Substitutions in a nanobody against Longimonas ArsD

The target was the arsenical resistance operon transcriptional repressor ArsD, from Longimonas.

Target sequence: MPLPTFSASLNRTKATMPKEATMPTIDVFDPPMCCSTGVCGPEADETLVAFSGALRKLRRHGAEVTRYNPSTTPEAFMDTAVVYDALMDDGHDVLPLILVDGEIVHTGDYPSRDELNQLVGLEPA

Starting nanobody, numbered sequentially along the chain: EVQLLESGGGLVQAGDSLRLSCAASGRIYSIYRIGWFRQAPGKEREFVAAIIWVFGSTYYADSVKGRFTISRDNAKNTVYLQMNSLKPEDTAIYYCAASTKYTDDDEMTEEEVDYWGQGTQVTVSS

Structure prediction before any mutation:
Amino acid sequence: MPLPTFSASLNRTKATMPKEATMPTIDVFDPPMCCSTGVCGPEADETLVAFSGALRKLRRHGAEVTRYNPSTTPEAFMDTAVVYDALMDDGHDVLPLILVDGEIVHTGDYPSRDELNQLVGLEPA
Amino acid sequence: EVQLLESGGGLVQAGDSLRLSCAASGRIYSIYRIGWFRQAPGKEREFVAAIIWVFGSTYYADSVKGRFTISRDNAKNTVYLQMNSLKPEDTAIYYCAASTKYTDDDEMTEEEVDYWGQGTQVTVSS
């Protein structure tokens, strides 16, 4: 079979169109702040730092990442139907809740960096 | 419009328990905070307890902390007030109250209330 390297003009026509893959939209619905006690405590801090870092990397690679907080953006929890229904059906323990392209992919805790990458369909190169 | 229907009031003795219910109907998806006020004879209506509908966070007046518990049954769109260790001072008309406002205050104020129930009488005899 001949190498298609120089006969890839048809492939170059396909390649001049951007892939139809949209950049992922990631929406994170954080739980209420557990502000006054140690119960929300020290172990959650390391997980949150790692999670925030993973989101920052995804944003640098072109993902559209938005975080919502019950204290500052409560309307997002009321107005996003899949989130509202999940909260009303299953309680606030579904938080944190992660949407990718508008669909729930993770609930109840913060995923690891590797888990998050898998959930958004981005594999390490 | 939202309609709030209270039930469960009555006459009890000091030290008894009583559970009030508030069934919400209508445009309930607009309710952010729901709870209870009470009005004793000759007094201003006062906040008792509230729950943020979607988050389950609860707030209590100091006078009832540790004795009263507010909760919600998601399937029934109903809020409960479990009143334990009742005192004669708890005698009042108890009103279910709902707010659509996104405030961060611990207590719900009367100015924030958008919908009121008709009230249910609780009488605690000595």

All structures were computer models, and their effects on binding were predicted rather than measured.

The first candidate was Y32N in CDR1, where the binder's tyrosine lay against the target's helical residues Pro74 and Met78. The binder bearing Y32N was predicted to underperform the running best, still the starting design, by a wide margin. It could not be placed reliably on the target. A short polar amide probably made a poor cover for these nonpolar side chains.

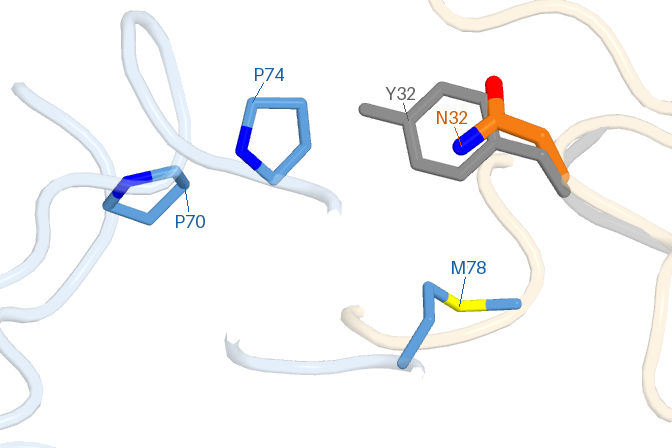
Y32N overlaid on the earlier pose near Pro70, Pro74 and Met78, with the old side chain gray, the new one orange and target residues blue. In every panel, a dashed line is a polar contact in that particular model; some don't hold up in repeat predictions, and the text doesn't count them.

D104H changed a CDR3 aspartate that only grazed Ser71 in a target loop. I called it a winner for predicted binding, and it joined the running best. Histidine made no consistent contact in this model, so the contacts did not explain the gain. Shedding a negative charge near a target surface that included Glu75 may have helped.

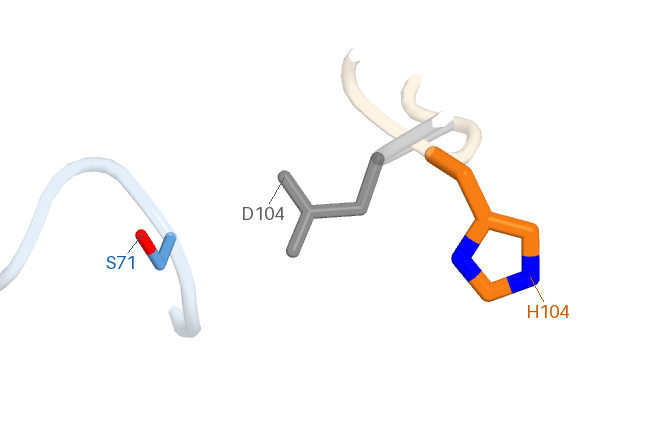
D104H beside the target's Ser71.

I31W replaced a CDR1 isoleucine that brushed the target's Met78. The computed verdict was greatly reduced binding. No dependable binding arrangement emerged, perhaps because the bulky indole crowded the target helix or distorted CDR1.

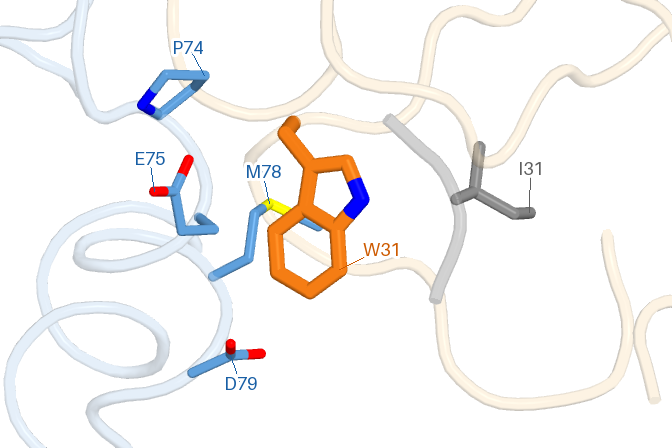
I31W overlaid on the earlier pose near the target's Pro74, Glu75, Met78 and Asp79.

In CDR2, F55N replaced a phenylalanine resting on the target's Pro70 and Phe77. My guess from the model was that it weakened binding severely. The binder's position became uncertain. Proline and phenylalanine offer nonpolar rings that suit an aromatic partner, and asparagine probably could not fill that role.

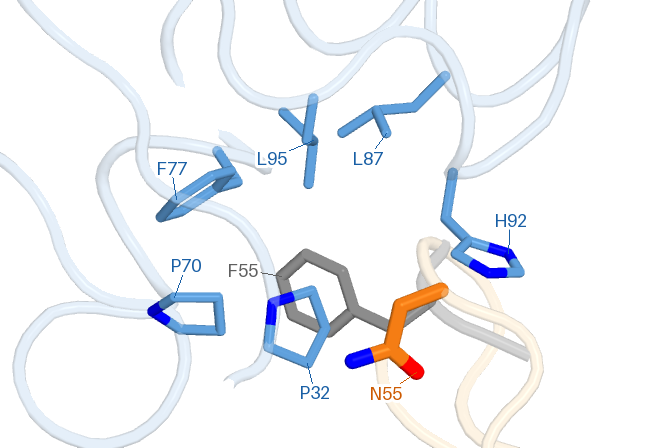
F55N overlaid on the earlier pose, with target residues including Pro70, Phe77 and Leu87.

Y32L returned to the binder tyrosine that covered the target's Pro74 and Met78. This candidate was predicted to fall far below the running best, and its docking was unreliable. Leucine kept a nonpolar side chain, so hydrophobicity alone seemed insufficient without tyrosine's reach or flat ring.

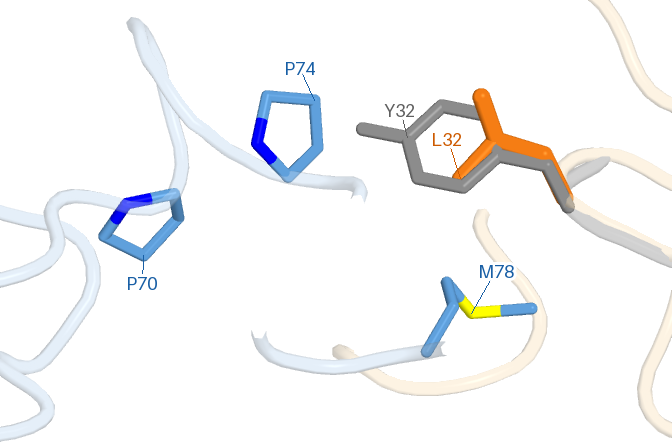
Y32L overlaid on the earlier pose near the target's Pro70, Pro74 and Met78.

I28A trimmed a CDR1 isoleucine that had only marginal contact with the target's Tyr84. I judged it a heavy loser for predicted binding. The model gave no trustworthy placement, which so small a contact did not explain. Isoleucine may have been supporting the shape of CDR1.

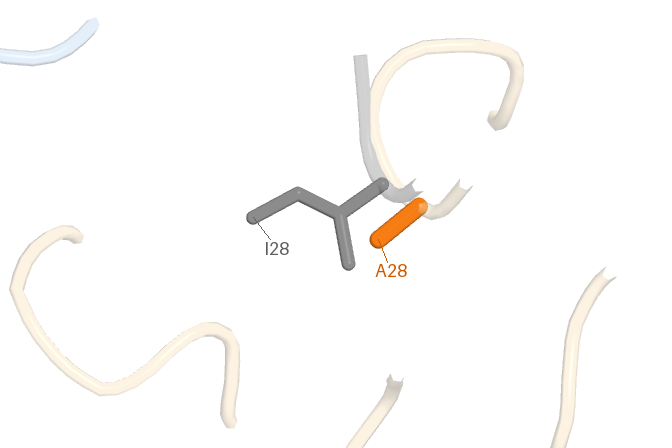
I28A, with no target residue close enough to draw.

Next came Y29R, at a CDR1 tyrosine that leaned on the target's helical Tyr84. The predicted verdict was improved binding, and the running best now carried D104H+Y29R. Arginine kept the contact with Tyr84. Its long chain and flat guanidinium group can lie along an aromatic ring, and its positive charge may have suited the target's nearby Asp79 and Asp85.

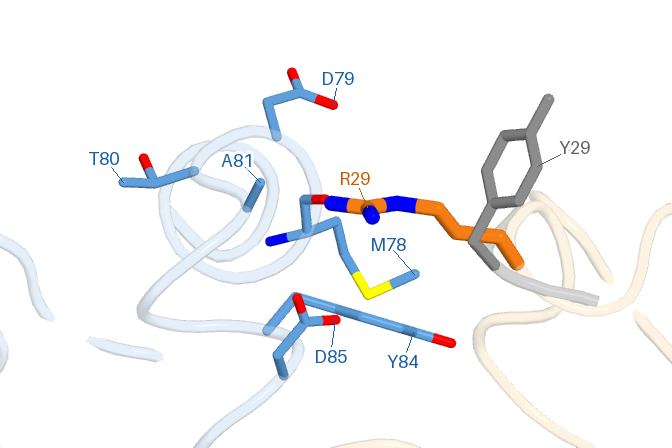
Y29R among target residues including Met78, Asp79, Tyr84 and Asp85.

W53L exchanged a CDR2 tryptophan that sat against Met88 on a target helix. Going by the prediction, my guess was that it strengthened binding, and the running best became D104H+Y29R+W53L. Leucine still met Met88, so no new partner accounted for the gain. A smaller nonpolar side chain may simply have fitted the methionine more comfortably.

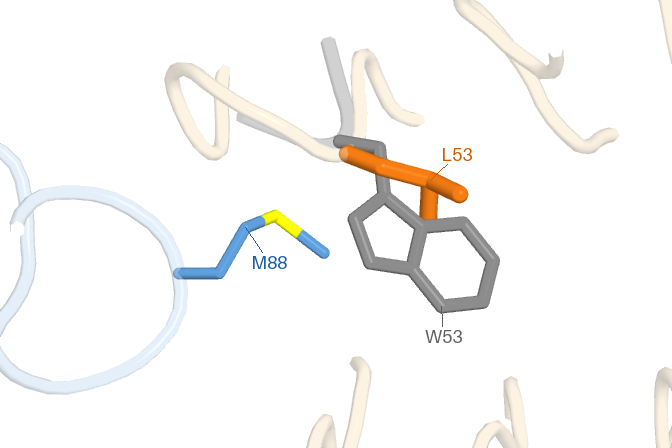
W53L beside the target's Met88.

E111S removed a CDR3 glutamate with no consistent target contact. The binder bearing it was predicted to perform like the running best, and it was not kept. Serine also stayed clear of the target. Packing between the binder's His104 and the target's Ser71, present by now in the running best, disappeared at no evident cost.

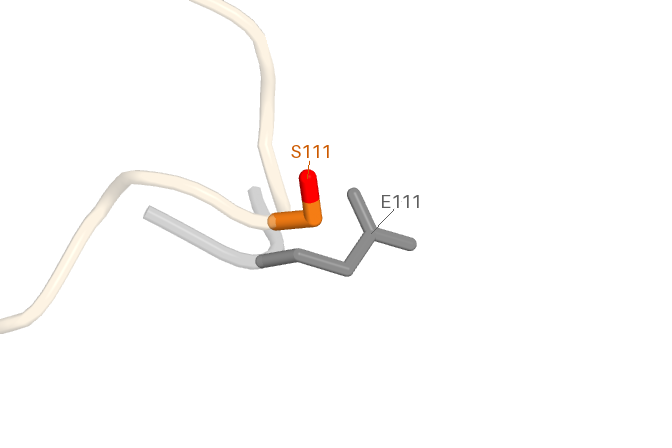
E111S, with no target residue within drawing range.

F55W enlarged the CDR2 ring that rested on the target's Pro70 and Phe77. I rated it a major loser for computed binding. Tryptophan kept those partners and also reached the target's Pro32, Leu87, His92 and Leu95. However, the binder's Val54 lost Leu87, and its His104 lost both packing and a backbone hydrogen bond with Ser71. The larger ring apparently shifted its neighbours out of place; with F55N, this suggested a site that needed a nonpolar group of about phenylalanine's size.

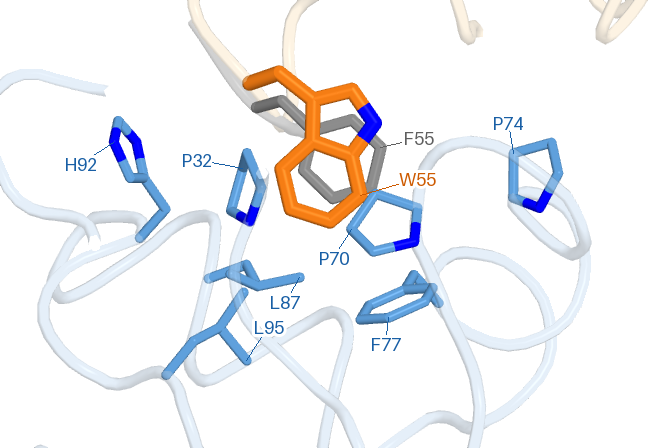
F55W among the target's Pro32, Pro70, Pro74, Phe77, Leu87, His92 and Leu95.

Y102D replaced a CDR3 tyrosine spread across the target's Pro74, Glu75 and Met78. The modelled verdict was sharply reduced binding. Aspartate gave up that packing and put a negative charge close to Glu75, so lost coverage and repulsion probably both contributed. The binder's Arg29 gained a salt bridge to the target's Asp85, but lost a hydrogen bond it had by then formed with the Met78 backbone.

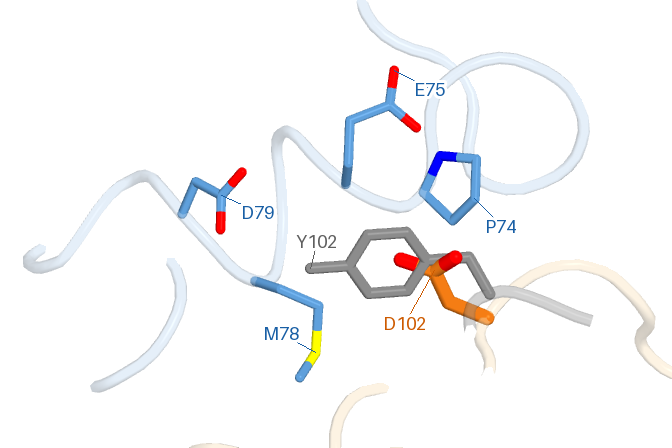
Y102D beside the target's Pro74, Glu75, Met78 and Asp79.

I31V shortened the CDR1 isoleucine that skimmed the target's Met78. My reading of the prediction was that it left binding about unchanged, so isoleucine stayed. Valine made the same faint contact. The position seemed to accept a compact branched side chain but not tryptophan's bulk.

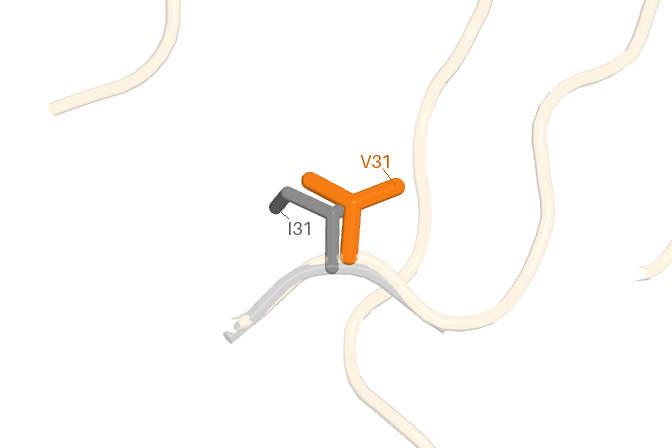
I31V, with no target residue near enough to show.

S57D added a negative charge at a CDR2 serine that had no regular partner on the target. The candidate was predicted to roughly match the running best and was set aside. Aspartate found no partner either, and was probably too far from the target for its charge to matter.

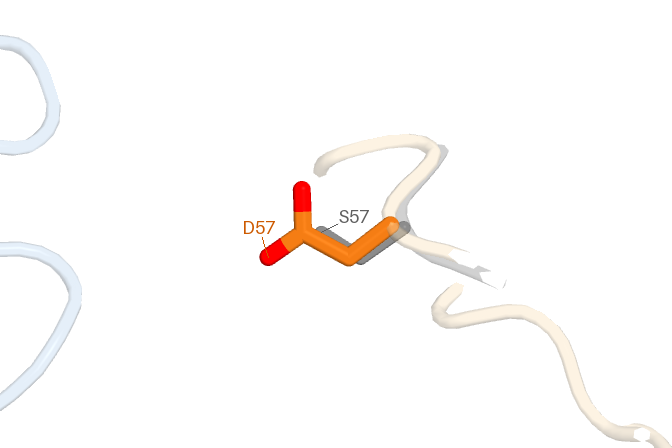
S57D, with no target residue close enough to draw.

Y32V put a small branched residue in place of the CDR1 ring over the target's Pro74 and Met78. I called it a loser for predicted binding, by a large margin. The complex could not be modelled with confidence. Like leucine, valine probably lacked the breadth to cover this surface.

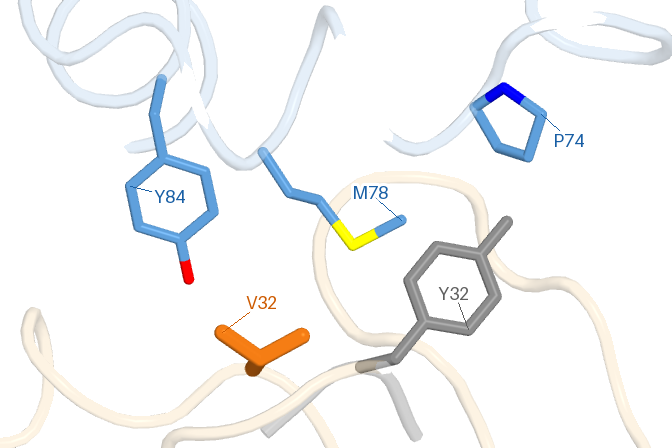
Y32V near the target's Pro74, Met78 and Tyr84.

T109R introduced a positive charge at a CDR3 threonine that did not engage the target. The computed verdict was essentially unchanged binding, and threonine was retained. Arginine made no lasting contact, suggesting that added charge did little away from the interface. The binder's His104 lost its hydrogen bond to the target's Ser71 backbone without an evident penalty.

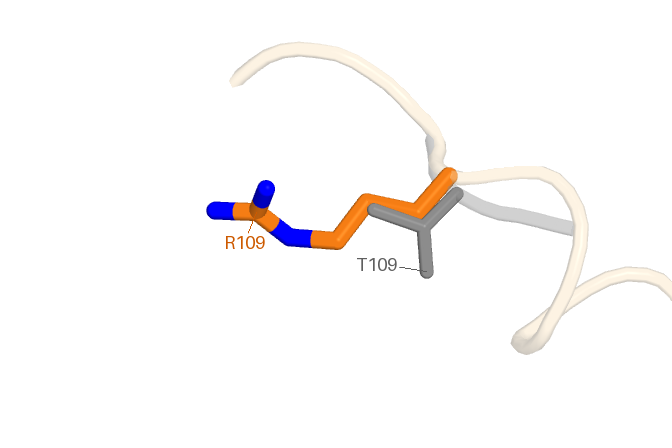
T109R, with no target residue within drawing range.

Y32G removed the CDR1 side chain lying on the target's Pro74 and Met78 altogether. My guess from the model was that it weakened binding drastically. No reliable placement was found. Glycine may also have loosened the loop, but the feature shared with asparagine, leucine and valine was the missing aromatic ring.

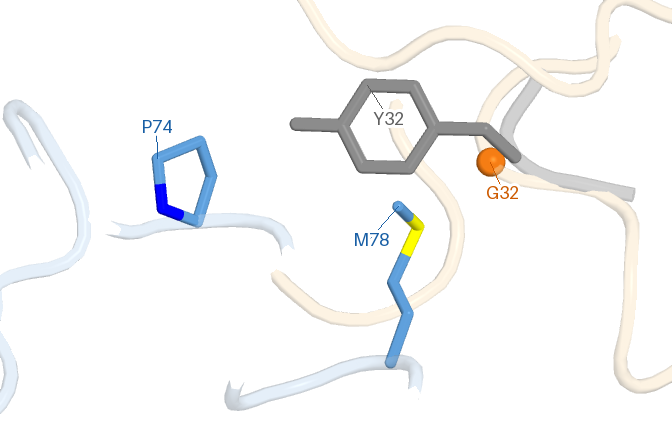
Y32G near the target's Pro74 and Met78.

V54I lengthened a CDR2 valine nestled among the target's Met78, Tyr84 and Leu87. The binder bearing V54I was predicted to perform about as well as the running best, which kept valine. Isoleucine held those contacts and extended to the target's Phe77 and Met88. This nonpolar patch seemed to have room for the extra carbon without rewarding it.

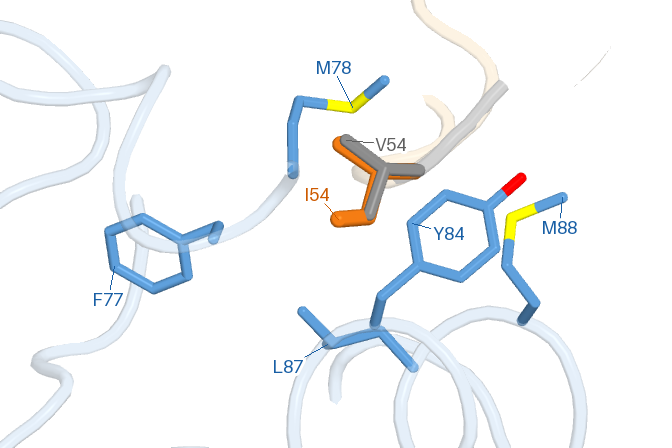
V54I among the target's Phe77, Met78, Tyr84, Leu87 and Met88.

R29Y restored the original CDR1 residue where arginine lay on the target's Tyr84 and hydrogen-bonded to the Met78 backbone. I called it neutral for predicted binding, and arginine stayed. Tyrosine kept the Tyr84 contact without the hydrogen bond. Arginine's earlier advantage was therefore uncertain, or depended on the background, which now included W53L.

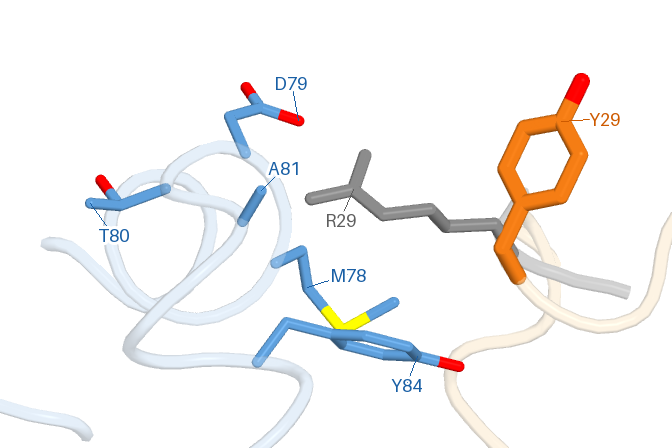
R29Y among the target's Met78, Asp79, Thr80, Ala81 and Tyr84.

The best design overall carried Y29R+W53L+D104H. It was predicted to bind far better than the starting nanobody, with moderate confidence in its modelled interface.

Final sequence: EVQLLESGGGLVQAGDSLRLSCAASGRIRSIYRIGWFRQAPGKEREFVAAIILVFGSTYYADSVKGRFTISRDNAKNTVYLQMNSLKPEDTAIYYCAASTKYTHDDEMTEEEVDYWGQGTQVTVSS

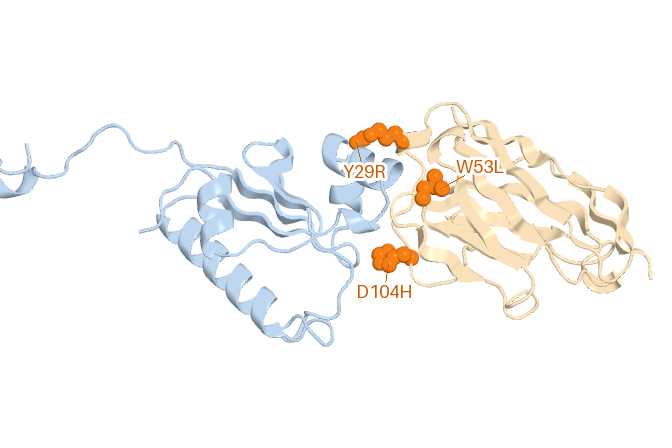
The final complex, with the target pale blue, the binder pale orange and the side chains that differ from the start as orange spheres.

Overall, the predictions favored close-fitting nonpolar coverage of the target's mostly helical surface from Pro70 to Met88. The binder's aromatic residues appeared to carry the interface: Tyr32 on Pro74 and Met78, Tyr102 on Pro74, Glu75 and Met78, and Phe55 on Pro70 and Phe77. Valine or isoleucine at binder position 54 suited the patch around Met78, Tyr84 and Leu87, and leucine at 53 was preferred to tryptophan against Met88. The binder's framework Asn74, never varied, also touched Met88 and hydrogen-bonded to its backbone.

At the edges, the models accepted arginine or tyrosine at binder position 29 against the target's Tyr84, and favored histidine over aspartate at 104 near Ser71. They favored keeping the binder's Ile28 and a compact branched residue at 31, while the substitutions at 57, 109 and 111 made little difference. They disfavored smaller nonaromatic residues at binder positions 32 and 55, tryptophan at 31 or 55, and an acid at 102 beside the target's Glu75.